Q: A tryptophan sits on a strand of the target, a lipoprotein, among hydrophobic and acidic neighbors. The target sequence is: MAEPLSDEVTITLQALLTGAHPVSGALRAQMPYTRVTGRCGCGCVTVDLTVERNQVPPAPAHGNPAADAWYVVPEDAGVMVFTKDGYLSLLEIYSASSEPITNWPEPRFVER

The starting minibinder is: LKKIINFLKEGVKVFKELKKKQGKLYKSQEIFIELVEEALKKGDEFTFYHLYNSGYPRMIEEAKKILKQ

Predicted starting complex, target first:
């Protein structure tokens, strides 16, 4: 069954989608209609996202990843948000050290 | 542009070798391969610049380190 966005996923998406750019605003507007529909089998916090497309328009044309950031605390890790057909589809964290990352890094440690 | 494209093509090779070594890739790494290969077919300069200015170059360098272990 689809799950709501957790607080950590919400905070992470908000941090990645900050600012007045039209794409960021459109993707933020999708968040109330977004559900977690999959998880990584490796134990990391990566989530597949599905948007109720009949409730909110797609973002304007943009490239993937739609936003990304690198964290250096506690360890080097990258976070990326992807879209499909203009809708949020994946929030992934990947490790520089190949160990599964089991917590979203705090937004204040983002290196943009 | 040619240097950016060559870098991204090398990144595809790096991720393919990583998949052979580890048996799997992050979804972002599989998406990268797809985006670069499609952009090469279409001559999509926007995608090349977008990927080069993303977190992918750093991810590629980290993957190279893993391959050398």
């Amino acid at each position: 069954m689809a799950e709501p966005l957790s607080d950590e996923v919400t905070i992470t998406l908000q941090a990645l989608l900050t600012g007045a750019h039209p794409v960021s605003g459109a993707l933020r507007a999708q968040m109330p209609y977004t559900r977690v529909t999959g998880r990584c089998g490796c134990g990391c916090v990566t989530v597949d996202l599905t948007v109720e497309r009949n409730q909110v328009p797609p973002a304007p044309a943009h490239g993937n990843p739609a936003a990304d950031a690198w964290y250096v605390v506690p360890e080097d890790a990258g976070v990326m948000v992807f879209t499909k057909d203009g809708y949020l589809s994946l929030l992934e964290i990947y490790s520089a050290s190949s160990e599964p990352i089991t917590n979203w890094p705090e937004p204040r440690f983002v290196e943009r | 542009l040619k240097k950016i494209i060559n870098f991204l093509k090398e990144g595809v090779k790096v991720f393919k070798e990583l998949k052979k070594k580890q048996g799997k890739l992050y979804k972002s790494q599989e998406i990268f391969i797809e985006l670069v290969e499609e952009a090469l077919k279409k001559g999509d300069e926007f995608t090349f610049y977008h990927l080069y200015n993303s977190g992918y170059p750093r991810m590629i360098e980290e993957a190279k380190k893993i391959l050398k272990q």

How do replacements change it?

A: Every structure here, and every gain, loss or tie, is computed rather than measured. Replaced residues are the binder's and their partners the target's. The parent sequence is the best design so far.

Q: Assume L51R/R58K/E62R is introduced. L51 in helix 3 grazes N64 and P65. In helix 4, R58 pairs with E111, E62 touches A96, and both lie against W70. Is binding predicted to drop?

A: Yes, it is predicted to drop. R51 hydrogen-bonds to the N64 backbone and R62 pairs with D76, but the shorter K58 loses E111, which may outweigh those gains.

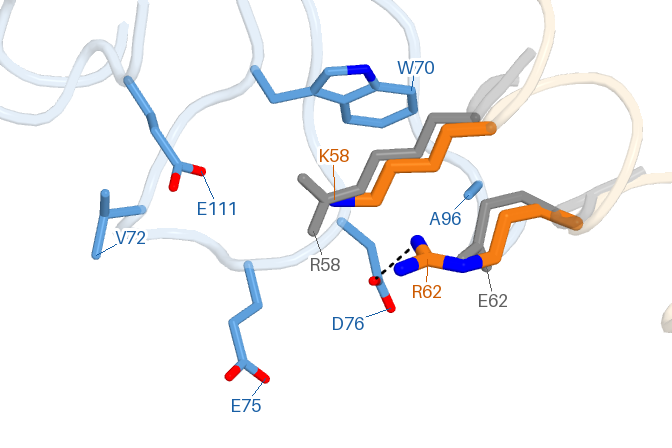
E62R and R58K near target W70, D76 and E111, with old side chains gray, new ones orange and target residues blue. Here and below, any dashes link polar atoms that lie close in one sampled model; the discussion ignores those that don't recur across predictions.

Q: Loop residue K24 brushes C42, and G55 in helix 4 makes only a backbone hydrogen bond to D68. Is K24Y/G55I worth synthesizing for tighter binding?

A: Likely so: it is predicted to improve, and becomes the parent sequence. Y24 finds no steady partner, while I55 keeps the bond and nestles against D68, A69, W70, G78 and M80. It probably fills space that glycine leaves empty.

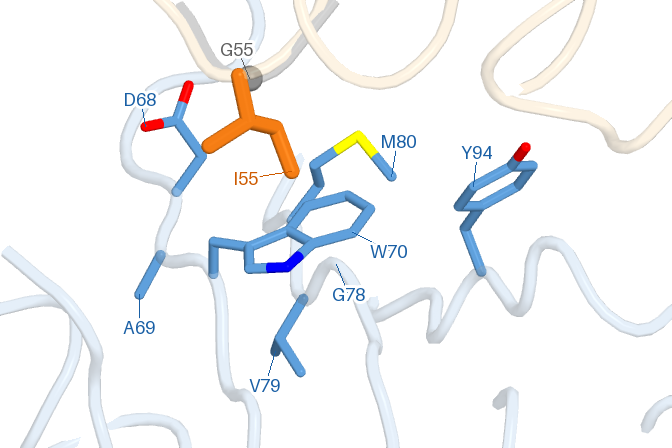
G55I beside target D68, W70 and M80.

Q: Loop residue Y26 rests on E92 and Y94 and bonds to the S95 backbone; L35 in helix 2 touches N64. Is Y26S/L35V a downgrade?

A: Yes, a predicted downgrade. S26 only hydrogen-bonds to E92, V35 loses N64, and binder K27 loses its backbone bond to E92. The smaller side chains probably cover too little surface.

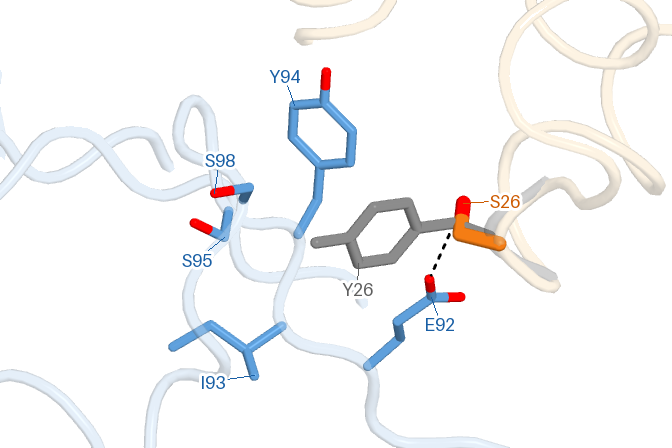
Y26S beside target E92, Y94 and S95.

Q: Assume L35M/M59H, where L35 touches N64 and M59 in helix 4 lies on M80 and Y94. Does predicted binding fall?

A: It does. Both keep their partners, so the contacts don't explain it. Polar histidine may suit that greasy patch less well.

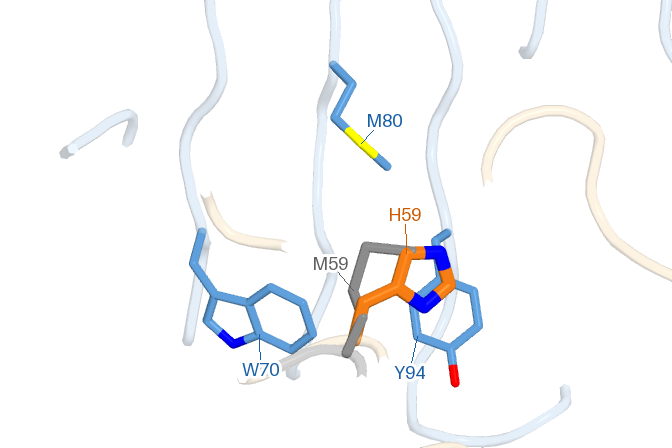
M59H beside target W70, M80 and Y94.

Q: K27 in helix 2 pairs with D48, touches L90 and bonds to E92 through its backbone. Loop residue S54 skims P65 and D68, and R58 meets W70 and E111. Is K27H/S54L/R58Y worth making?

A: No, it is expected to bind far worse, and its placement on the target is too uncertain to read contacts from. Removing two positive charges that face acidic residues is a plausible cause.

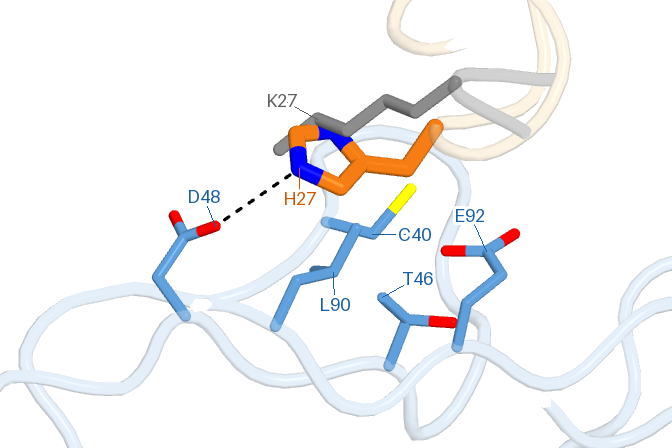
K27H beside target D48, L90 and E92.

Q: F46 in helix 3 touches G63, I55 sits by W70 and M80, and E62 touches A96. Should F46L/I55M/E62D count as a downgrade?

A: No, it is a predicted upgrade, and all three replacements enter the parent sequence. L46 has no lasting contact, but M55 keeps isoleucine's partners and adds Y94, to which D62 hydrogen-bonds. Binder M59 also gains W70. Closer packing around the two target rings may explain it, though no replacement is isolated.

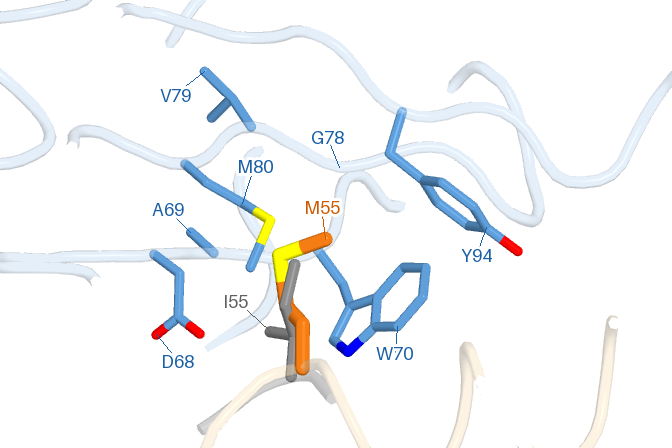
I55M beside target W70, M80 and Y94.

Q: Suppose K27Y/M55L/D62M is introduced. K27 pairs with D48, M55 reaches M80 and Y94, and D62 bonds to Y94. Is binding predicted to weaken?

A: Yes, sharply. Y27 touches T46 and L90 but forms no salt bridge, L55 misses M80 and Y94, and M62 trades the hydrogen bond for contact with W70. Each loss could contribute.

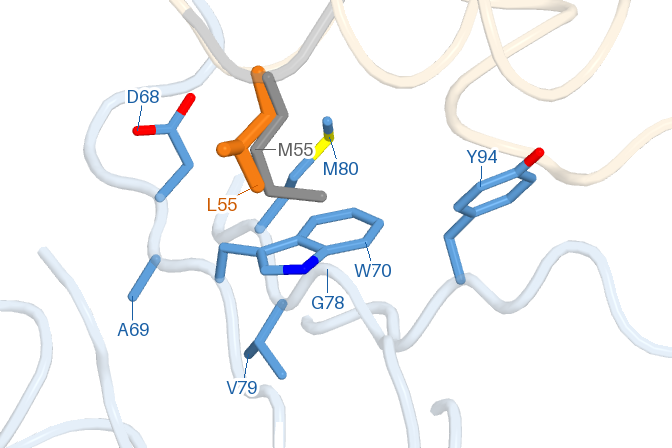
M55L beside target W70, M80 and Y94.

Q: Y26 covers E92 and Y94, I31 in helix 2 touches F82, and R58, against W70, now pairs with both D76 and E111. Does Y26A/I31V/R58L merit synthesis?

A: No, predicted binding is much poorer, and the binder shifts position. V31 keeps F82, but A26 loses its partners and L58 merely grazes A96. Anchors on both sides of the site are gone, which probably lets it slide.

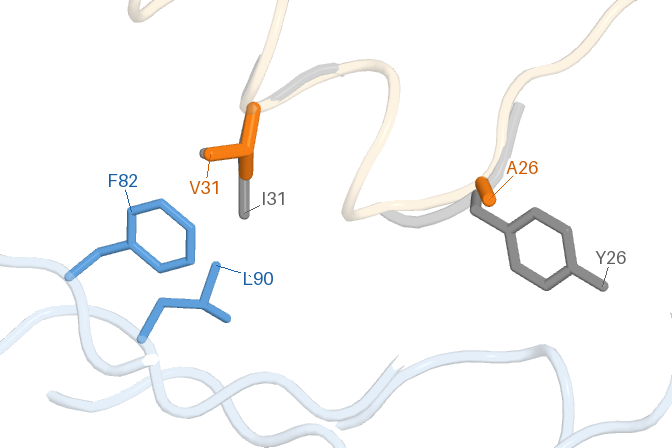
Y26A and I31V near target F82 and L90, with the old binder laid onto the new pose.

Q: L35 touches N64, H50 in helix 3 bonds to the backbone of G63 and P65, and M59 spans W70, M80 and Y94. Is L35Y/H50I/M59I a step down?

A: Yes, a large predicted one. Y35 gains a hydrogen bond to N64, but I50 only touches G63 and I59 loses W70. Isoleucine's side chain cannot bond to the loop's backbone, a likely part of the cost.

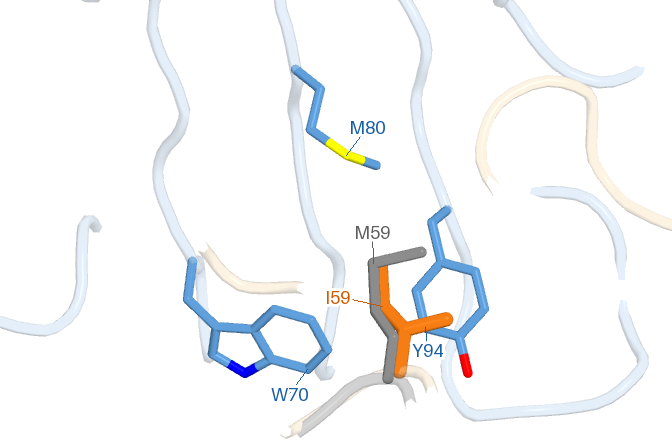
M59I beside target W70, M80 and Y94.

Q: Assume S28I/M55K. S28 in helix 2 bonds to E92 through both backbone and side chain, and touches M80 and F82; M55 lies among W70, M80 and Y94. Does predicted binding drop?

A: Steeply, and no reliable arrangement of the complex emerges. Isoleucine may crowd serine's spot while removing its hydroxyl, and lysine would bring charge into a largely nonpolar hollow.

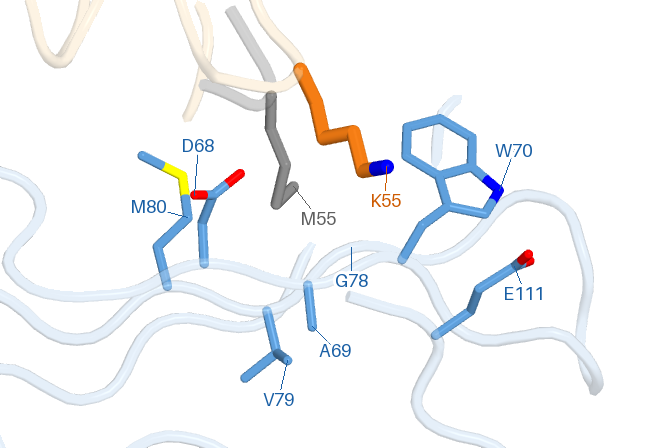
M55K beside target D68, W70 and M80.

Q: I31 touches F82, L35 touches N64, and R58 bridges D76 and E111. Is I31L/L35N/R58E worth synthesizing?

A: No, it is predicted to bind far worse. L31 keeps F82, while N35 hardly reaches N64. E58 hydrogen-bonds to W70 but loses both salt bridges, and its negative charge probably suits those acidic neighbors badly.

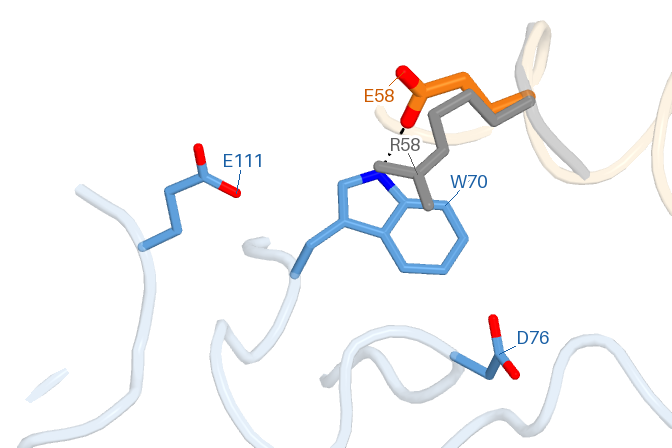
R58E beside target W70, D76 and E111.

Q: Y26 meets E92, Y94 and S95, I31 meets F82, and H50 bonds to G63 and P65. Would Y26H/I31M/H50F be a downgrade?

A: Yes, a severe one in the predictions. H26 keeps Y94 and S95 but loses E92, and M31 keeps F82. F50 spreads over H62, G63, N64 and A66 without hydrogen bonds, suggesting that extra surface cannot replace them.

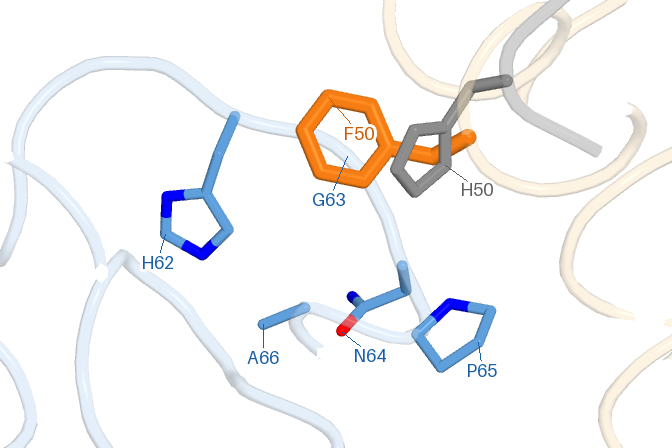
H50F beside target G63, N64 and P65.

Q: Take Y26Q/M55F/D62V, where Y26 meets E92, Y94 and S95, M55 fills the hollow by W70, and D62 bonds to Y94. Is binding predicted to decline?

A: Yes, greatly. Q26 retains only Y94 and V62 only A96. F55 gains A77 but leaves A69 and M80, so the rigid ring may fit less well than flexible methionine.

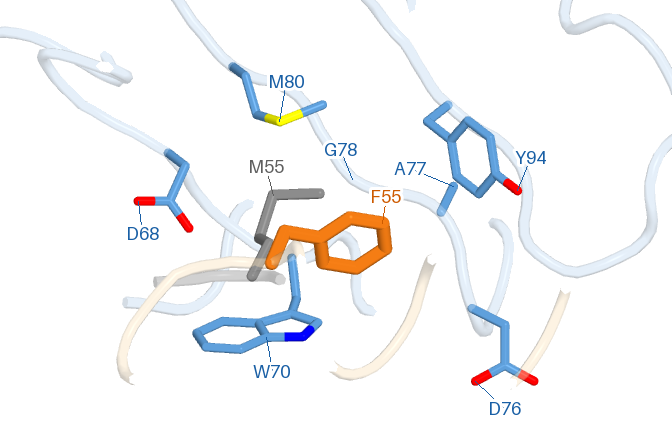
M55F beside target W70, A77, M80 and Y94.

Q: L51 grazes N64, Y56 in helix 4 rests on P65 and M80, and R58 pairs with D76 and E111. Is L51M/Y56H/R58K worth making?

A: No, expected binding is far weaker. M51 still only grazes N64, H56 scarcely reaches P65, and K58 keeps W70 but neither salt bridge. Arginine's length and forked tip seem to matter beyond its charge.

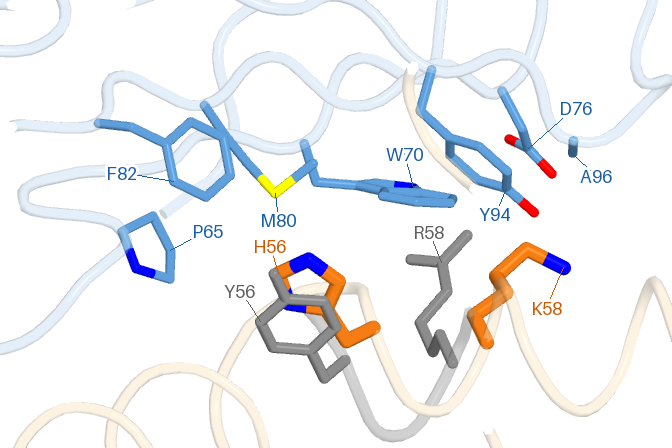
R58K and Y56H near target P65, W70, D76 and M80.

Q: L51 skims N64, while D62 bonds to Y94 and touches A96. Does L51Y/D62E count as a downgrade?

A: Yes, a large predicted one. Y51 still only skims N64, and binder L35 loses that contact. E62 drops the Y94 bond and brings its charge near D76, so repulsion may contribute. Earlier parent sequences also carry E62, which suggests its effect depends on context.

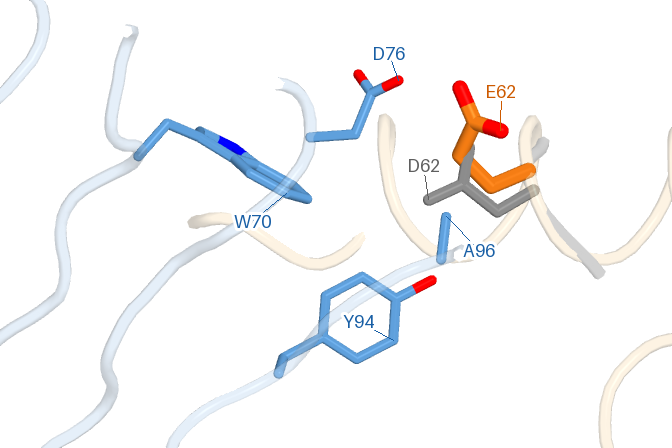
D62E beside target D76, Y94 and A96.

Q: Assume L35Q/M55R, with L35 on N64 and M55 reaching G78, M80 and Y94. Is binding predicted to drop?

A: Yes, by a wide margin. Q35 bonds to the N64 backbone, and the binder's loop gains contacts with S98. But R55 loses G78, M80 and Y94, probably because its charged tip is ill-suited to burial there.

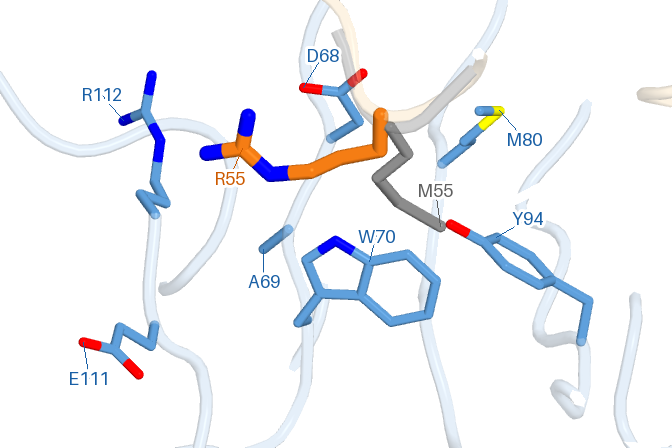
M55R beside target W70, M80 and Y94.

Q: Which design comes out best?

A: The one carrying K24Y/F46L/G55M/E62D, predicted to bind far better than the start, with a confidently modelled interface: LKKIINFLKEGVKVFKELKKKQGYLYKSQEIFIELVEEALKKGDELTFYHLYNSMYPRMIEDAKKILKQ

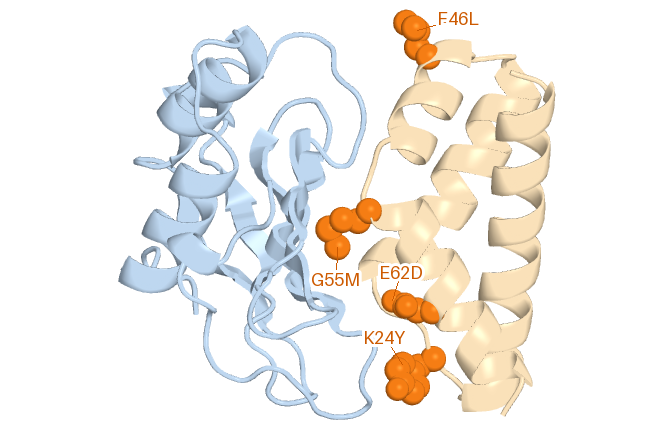
The final complex, with the target pale blue, the binder pale orange and side chains that differ from the start as orange spheres.

Q: What does this target want from a binder?

A: The predictions favor flexible, nonpolar side chains against target W70, M80 and Y94, supplied by binder M55 and M59, with Y56 covering target P65 and M80. Around that core they favor binder R58 between target D76 and E111, K27 facing D48, a small hydroxyl at S28 for E92, and the short D62 bonding to Y94. Binder Y26 lays a ring on target Y94, I31 and L35 cover F82 and N64, and H50 bonds to the backbone of G63 and P65.

They disfavor charge or a rigid ring at binder position 55, replacing Y26 or R58, and nonpolar side chains at 50. Every variant combines replacements, so each of these preferences is an inference.